# Mutations in an antibody Fv directed at a DUF1127 protein

The target was the DUF1127 domain-containing protein from Kaistia soli DSM 19436.

Target sequence: MRQADYSDPFAGIKALPRLPKLTPISNARMGGAAGLVKFMARTMIEQRSLKGDCTETDLRMAGFTRAEIDTHGMEARQVAMRAVREAA

Starting Fv, numbered sequentially along each chain: VH: QVQLVQSGGEVKKPGASVKVSCKASGYGSTSSGTSWVRQAPGQGLEWMGWISTKIDFTKYAQKVQGRVSMTIDTHTSTANMELRSLRSDDTAVYYCAKGVRSSDGGRTNEGFAVWGQGTTVTVSS VL: DVVMTQSPLSLPVTLGQPASISCRSSQSLQLGFGPTDLSWFQQRPGQSPRRLIYKVSNRLSGVPDRFSGSGSGTDFTLKISRVEAEDVGVYYCMQLLRFPVTFGGGTKVEIK

Structure prediction before any mutation:
Amino acid sequence: MRQADYSDPFAGIKALPRLPKLTPISNARMGGAAGLVKFMARTMIEQRSLKGDCTETDLRMAGFTRAEIDTHGMEARQVAMRAVREAA
Amino acid sequence: QVQLVQSGGEVKKPGASVKVSCKASGYGSTSSGTSWVRQAPGQGLEWMGWISTKIDFTKYAQKVQGRVSMTIDTHTSTANMELRSLRSDDTAVYYCAKGVRSSDGGRTNEGFAVWGQGTTVTVSS
Amino acid sequence: DVVMTQSPLSLPVTLGQPASISCRSSQSLQLGFGPTDLSWFQQRPGQSPRRLIYKVSNRLSGVPDRFSGSGSGTDFTLKISRVEAEDVGVYYCMQLLRFPVTFGGGTKVEIK
Repeated sequence: MRQADYSDPFAGIKALPRLPKLTPISNARMGGAAGLVKFMARTMIEQRSLKGDCTETDLRMAGFTRAEIDTHGMEARQVAMRAVREAA
Repeated sequence: QVQLVQSGGEVKKPGASVKVSCKASGYGSTSSGTSWVRQAPGQGLEWMGWISTKIDFTKYAQKVQGRVSMTIDTHTSTANMELRSLRSDDTAVYYCAKGVRSSDGGRTNEGFAVWGQGTTVTVSS
Repeated sequence: DVVMTQSPLSLPVTLGQPASISCRSSQSLQLGFGPTDLSWFQQRPGQSPRRLIYKVSNRLSGVPDRFSGSGSGTDFTLKISRVEAEDVGVYYCMQLLRFPVTFGGGTKVEIK
């Protein structure tokens, strides 16, 4: 889906839209690095519970970019493993 | 030593709600998360759920999903578990459990290292 | 859910003799990485449960060394080398490979 008409002065001026509902990834990004690490760790925990592993593809499907995974992946994994240990 | 002190026993009617509290007290630190386990009379242990404020994660057993809420008040070191729409088969002793934080700071403590004394909830008409 | 099946359900033991409790999981608890999260708990009559063993074979602080855990895959064992009167109670295994956390049905140890 693409917005095709940038020349219309009213294309961007409509009745105030309802704010879009935050997606989990966009909400995580609002929390900065800490928010991203928390959400990535939760994703790892849920994927581990579902299928025994969490892959880069799983993280990409949750909305993380490769850069975010490269930057935060090690810390998120440590956080996830600690949380699982504390859960049981 | 750290102790988990739970709220007192309760008798409820079907359809009511119950809230069980679990407060960490004494010297030492516990893990950020809290697990809840119940035990019906004469039965084994049944996991109800786990909440972690460190990662903002809560997981409930499917059997109670939709009827249970777990929260932690970090200011008072108190965990709460609320079970709504009570049925007779919710009659049980309810336990909270947590890990104990290592004083050397380098090791992750295993969960269920310290348990509350249990809270008996009886659901009868 | 991972089903944990314990045997025997009841275990009468002569004081001073060994005891052995079996726990079998419906799925392998061996991850491709990391330790197996299989634990053992003791519940004495009228008391809250107490963790004895974590990650198959590691005793918690304060747990007597007569308690030992072993096993891999789907088959795990708790042994008491020499049962004492204070060991009376119900023993549970527990897994944390996958949520929900699940316990075995329990093994009641009694002195006969």

All structures and binding outcomes were computational estimates, and none was measured.

## VH aspartate 56 to serine and threonine 108 to asparagine

In the starting parent, VH Asp56 formed a salt bridge with target Lys38, and VH Thr108 grazed target Arg85 and Glu86. Mutating both was predicted to be harmful. Ser56 only brushed target Lys38 and Arg42, and Asn108 stayed peripheral. Losing the charge pair was a plausible cause, although neither mutation was tested alone.

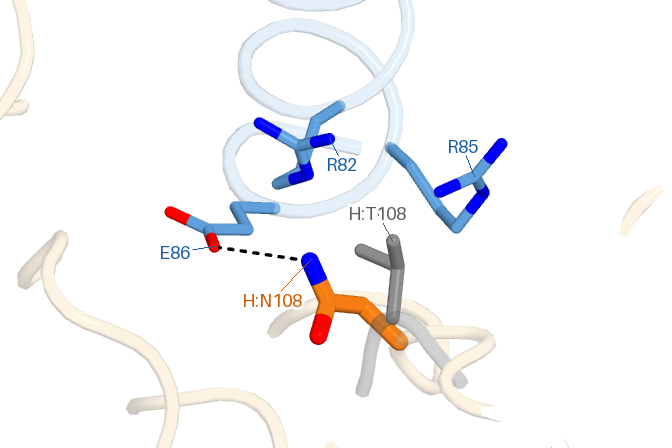
VH threonine 108 (gray) to asparagine (orange), with target Arg82, Arg85 and Glu86 (blue). Only one of the repeated predictions is pictured each time, with dashes for its possible hydrogen bonds; the text goes by what most predictions agree on, which may be fewer bonds.

## VH phenylalanine 57 to leucine and glutamate 110 to tyrosine; VL leucine 96 to lysine and phenylalanine 99 to glutamine

VH Phe57 lay against target Arg42, Ile45 and Glu46, and VH Glu110 paired with Arg85. VL Leu96 and Phe99 together covered target Ile45, Ser49, Val84, Ala87 and Ala88. By the model, this design was far less likely to bind. It could not be placed reliably, perhaps because polar side chains suited that largely nonpolar patch poorly.

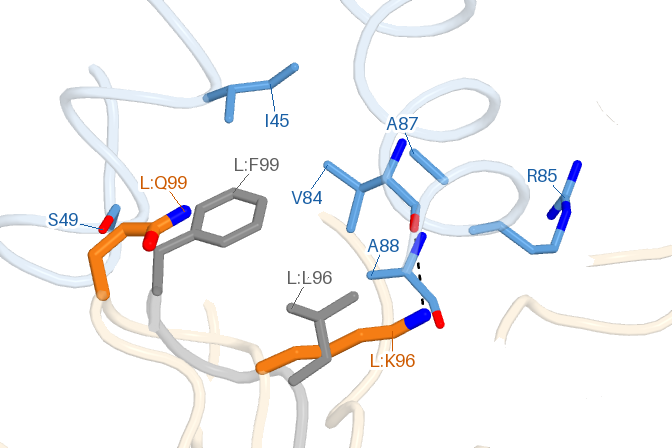
VL leucine 96 to lysine and phenylalanine 99 to glutamine, with target Ile45, Ser49, Val84, Ala87 and Ala88.

## VH phenylalanine 57 to tyrosine

This mutation added a hydroxyl to the ring resting on target Arg42, Ile45 and Glu46. It was predicted to be neutral and was not kept. Tyr57 preserved the packing and hydrogen-bonded to target Glu46, but VL Leu97 lost its backbone bond to target Arg48, possibly offsetting the gain.

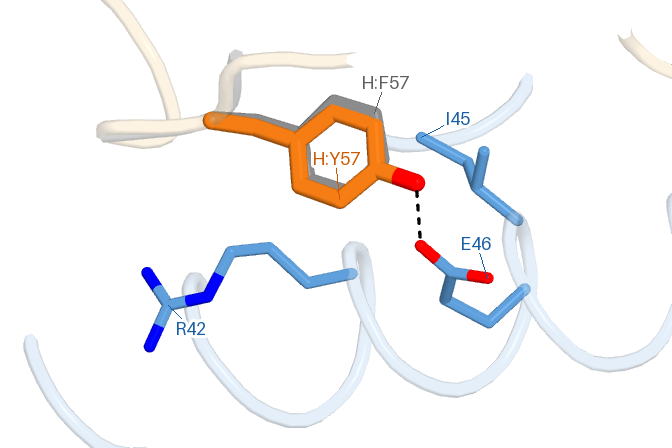
VH phenylalanine 57 to tyrosine, with target Arg42, Ile45 and Glu46.

## VL leucine 97 to phenylalanine

VL Leu97 hydrogen-bonded to target Arg48 through its backbone. Its replacement was predicted to be harmless, and the parent stood. Phe97 made the same bond, which probably depended little on the side chain.

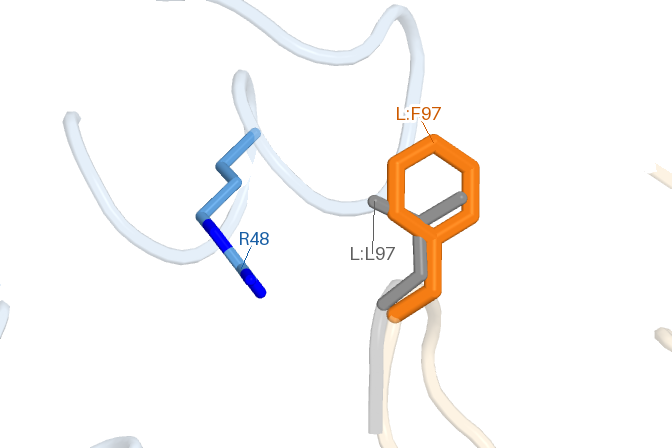
VL leucine 97 to phenylalanine, with target Arg48.

## VL lysine 55 to tyrosine

VL Lys55 sat near the similarly charged target Arg85. The design was about as likely to bind as the parent, by the model, and was set aside. Tyr55 packed against that arginine, so exchanging repulsion for contact apparently mattered little here.

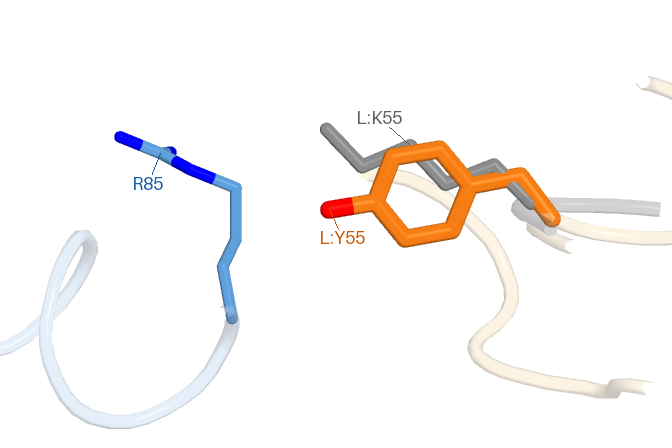
VL lysine 55 to tyrosine, with target Arg85.

## VH isoleucine 55 to valine

VH Ile55 met target Arg42 through packing and a backbone hydrogen bond. Shortening it was predicted to be deleterious. Val55 contacted target Ile45 and Ala83 instead, and VH Asp56 lost its salt bridge to Lys38. The extra bulk of isoleucine may have held CDR-H2 in position.

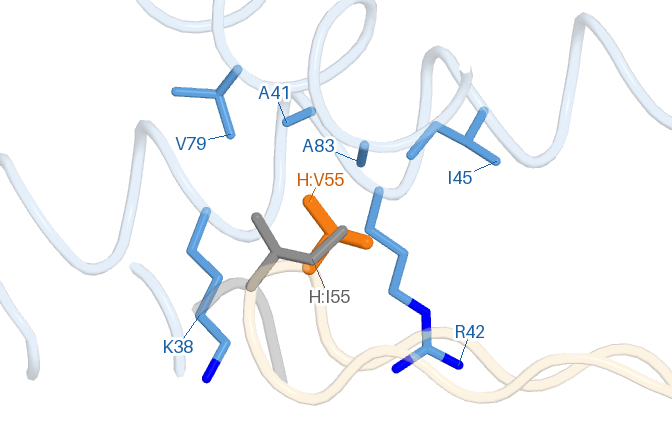
VH isoleucine 55 to valine, with target Lys38, Arg42, Ile45 and Ala83.

## VH isoleucine 55 to phenylalanine, threonine 108 to arginine and glycine 111 to methionine; VL leucine 31 to tryptophan

VH Ile55 contacted target Arg42, and VH Gly111 bonded backbone to backbone with Arg85. VH Thr108 and VL Leu31 made only glancing contacts. The combination was predicted to be severely harmful. No dependable complex emerged, and the larger side chains may have crowded the interface.

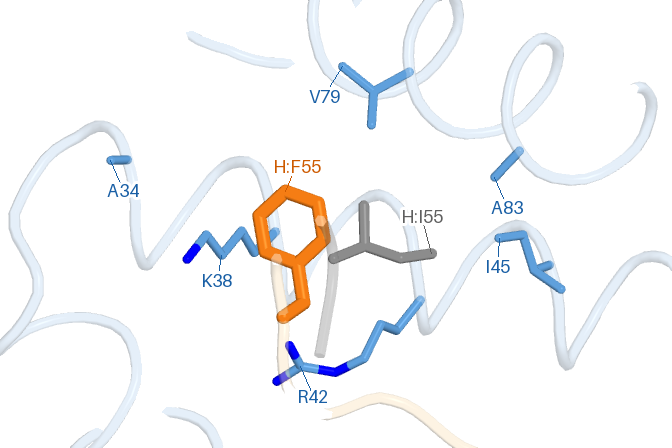
VH isoleucine 55 to phenylalanine, overlaid on the parent's pose, with target Lys38, Arg42 and Ile45.

## VH asparagine 109 to proline

VH Asn109, in CDR-H3, lightly touched target Arg85 and Glu86. The mutation was predicted to be beneficial, and this design became the parent. Pro109 merely grazed target Ala88, while VL Leu96 and Leu97 lost their bonds to target Arg48. The contacts did not explain the gain, though proline may have stiffened the loop.

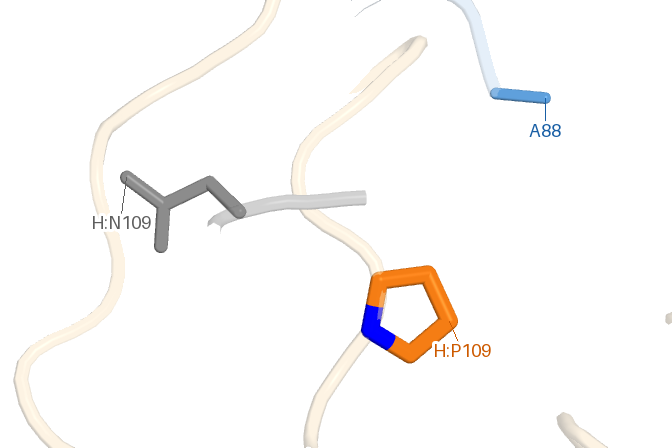
VH asparagine 109 to proline, with the old binder overlaid on the new pose beside target Ala88.

## VH serine 31 to arginine, tryptophan 50 to tyrosine, isoleucine 55 to aspartate and phenylalanine 57 to glutamine

VH Ser31 touched target Glu86, VH Trp50 covered Ala83 and Ala87, and VH Ile55 and Phe57 lay along the helix bearing Arg42. The model rated this design much less likely to bind. Its placement was uncertain, possibly because CDR-H2 had lost much of its hydrophobic surface.

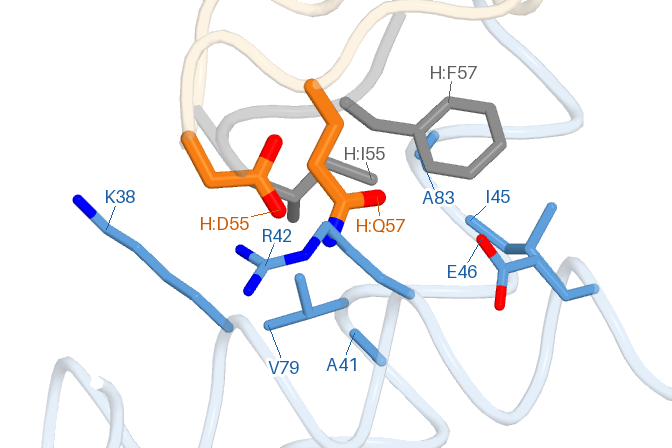
VH isoleucine 55 to aspartate and phenylalanine 57 to glutamine, overlaid on the parent's pose, with target Arg42, Ile45 and Glu46.

## VH serine 102 to tyrosine; VL phenylalanine 99 to leucine

VH Ser102 had no persistent contact, whereas VL Phe99 spanned target Ile45 and Ala87. The pair of mutations was predicted to be strongly deleterious. Leu99 kept a backbone bond to target Ser49 but lost that span, and Tyr102 remained unengaged. The missing ring was therefore the likelier cause.

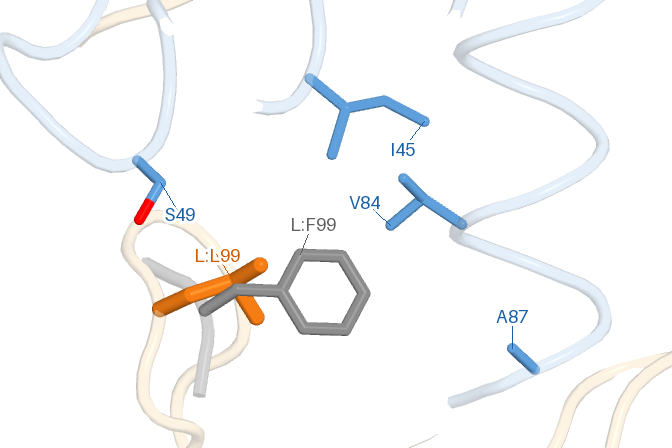
VL phenylalanine 99 to leucine, with target Ile45, Ser49, Val84 and Ala87.

## VH lysine 54 to glutamate, phenylalanine 57 to tyrosine, arginine 101 to glutamate and threonine 108 to isoleucine

VH Lys54 brushed target Lys38, VH Phe57 covered Arg42, Ile45 and Glu46, and VH Arg101 pressed against the like-charged Arg82. VH Thr108 had no stable partner. This design was more likely to bind, by the model, and became the parent.

Glu54 formed a salt bridge with target Arg82, which Glu101 no longer touched. Tyr57 hydrogen-bonded to target Glu46, Ile108 packed against target Arg85, and the VL backbone bonds to Arg48 returned. Better charge matching around Arg82 plausibly helped, but only Tyr57 had been tested alone, with a neutral prediction in an earlier parent.

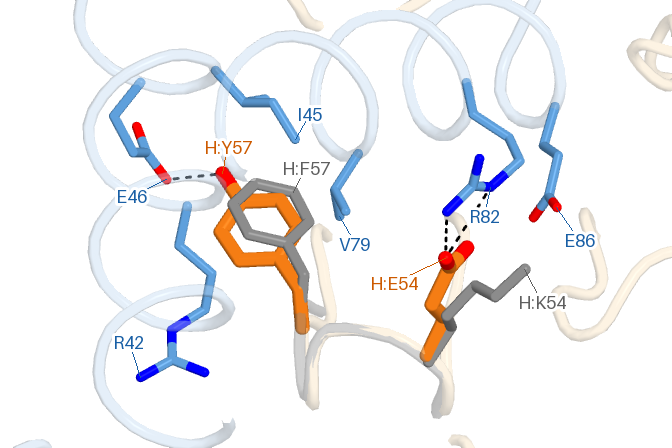
VH lysine 54 to glutamate and phenylalanine 57 to tyrosine, with target Arg42, Glu46, Arg82 and Glu86.

## VH glutamate 54 to leucine; VL glycine 32 to alanine, phenylalanine 33 to leucine and leucine 96 to aspartate

VH Glu54 paired with target Arg82. VL Gly32 bonded to target Gly52, VL Phe33 lay on Arg48 and Met81, and VL Leu96 covered Ala87 and Ala88. These mutations were predicted to be very harmful. The pose shifted, Ala32 and Leu33 disengaged, and Asp96 retained only target Ala88. Leu54 packed against target Val79, Arg82 and Ala83, apparently too little to offset the lost salt bridge and VL contacts.

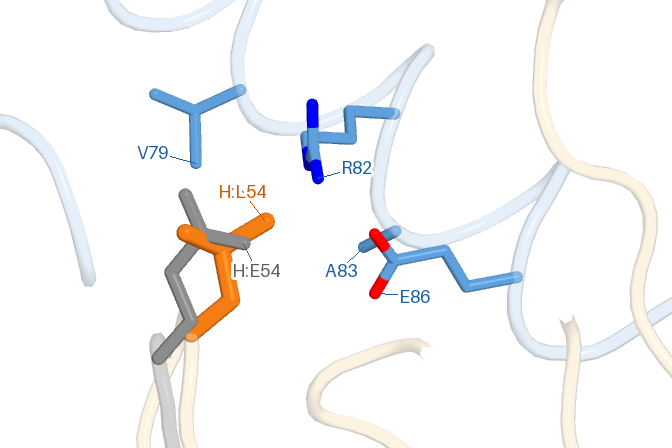
VH glutamate 54 to leucine, with target Val79, Arg82, Ala83 and Glu86.

## VL leucine 31 to valine and aspartate 37 to asparagine

VL Leu31 rested on target Arg48, while VL Asp37 formed a salt bridge with it and touched Ala88. The mutations were predicted to be helpful and were carried forward. Val31 made no lasting contact, and Asn37 kept only target Ala88. These local losses did not explain the gain, which may have arisen elsewhere: VH Trp50 hydrogen-bonded to target Glu86, VH Glu54 reached Val79, and VL Phe33 reached Met44.

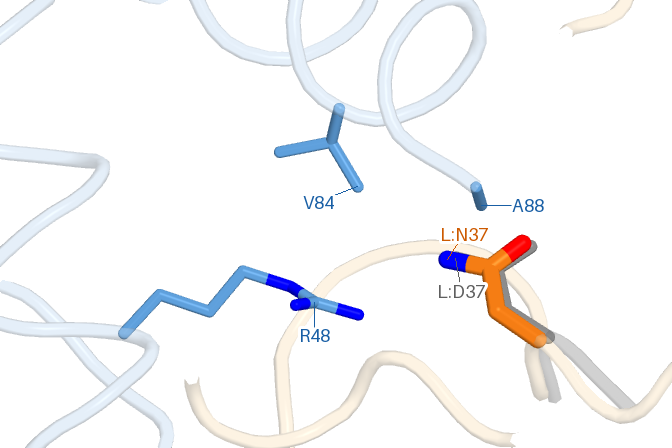
VL aspartate 37 to asparagine, with target Arg48, Val84 and Ala88.

## VH glycine 106 to aspartate

VH Gly106 had no consistent contact with the target. The mutation was predicted to be neutral and was not retained. Asp106 was equally unengaged, so its charge presumably found no partner.

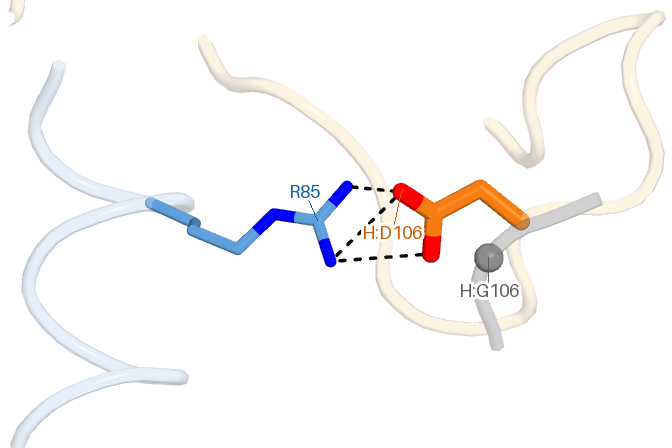
VH glycine 106 to aspartate, with target Arg85.

## VH aspartate 104 to glutamate and glycine 111 to isoleucine; VL arginine 98 to valine and phenylalanine 99 to methionine

VH Asp104 lacked a stable contact, and VH Gly111 bonded to the backbone of target Arg85. VL Arg98 bonded to that of target Ser49 and Leu50, and VL Phe99 spanned Ile45 and Ala87. By the model, binding became far less likely. No trustworthy pose was found; crowding at VH 111 and loss of the VL side-chain contacts could each have contributed.

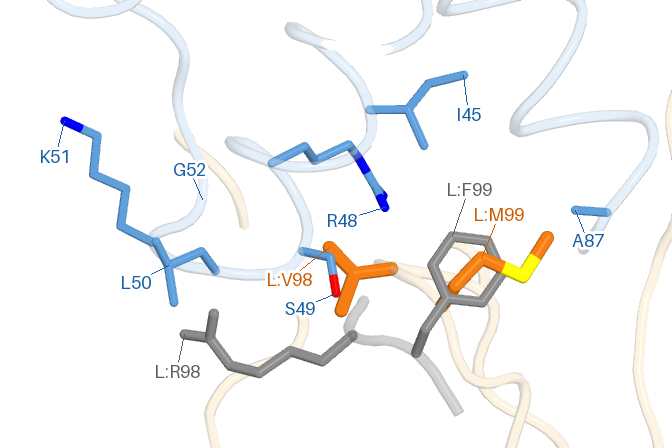
VL arginine 98 to valine and phenylalanine 99 to methionine, overlaid on the parent's pose, with target Ile45, Ser49, Leu50 and Ala87.

## The retained mutations

The best design carried VH Glu54, Tyr57, Glu101, Ile108 and Pro109 with VL Val31 and Asn37. By the model, it was far more likely to bind than the starting Fv.

Final sequence: VH: QVQLVQSGGEVKKPGASVKVSCKASGYGSTSSGTSWVRQAPGQGLEWMGWISTEIDYTKYAQKVQGRVSMTIDTHTSTANMELRSLRSDDTAVYYCAKGVESSDGGRIPEGFAVWGQGTTVTVSS VL: DVVMTQSPLSLPVTLGQPASISCRSSQSLQVGFGPTNLSWFQQRPGQSPRRLIYKVSNRLSGVPDRFSGSGSGTDFTLKISRVEAEDVGVYYCMQLLRFPVTFGGGTKVEIK

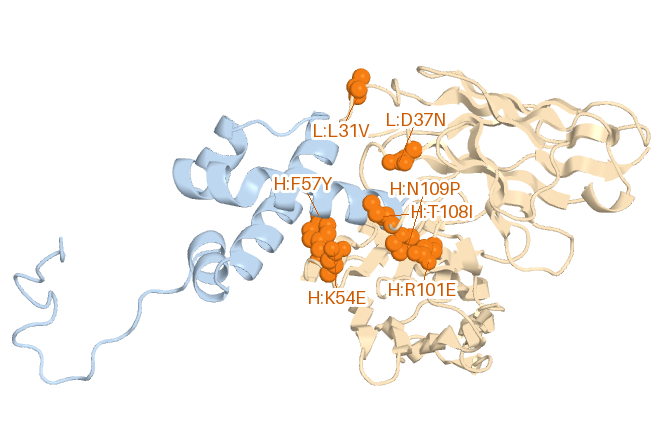
The final complex, with the target pale blue, the binder pale orange and mutated side chains as orange spheres.

The predictions favored hydrophobic side chains across the target's helices and C-terminus: VL Phe99 on Ile45 and Ala87, VL Leu96 on Ala87 and Ala88, and VH Trp50 on Ala83 and Ala87. Against target Arg42, they favored isoleucine at VH 55 and phenylalanine or tyrosine at VH 57. Acidic residues at VH 54 and 56 matched target Arg82 and Lys38, while VH Gly111 and VL Arg98 hydrogen-bonded to the target backbone. Not every charge pair was needed, as the one between VL 37 and target Arg48 was dispensable.

The predictions disfavored shortening VH Ile55 to valine. They also disfavored designs that removed the VL Phe99 ring, charged VL 96 or enlarged VH Gly111, although those mutations were tested only alongside others.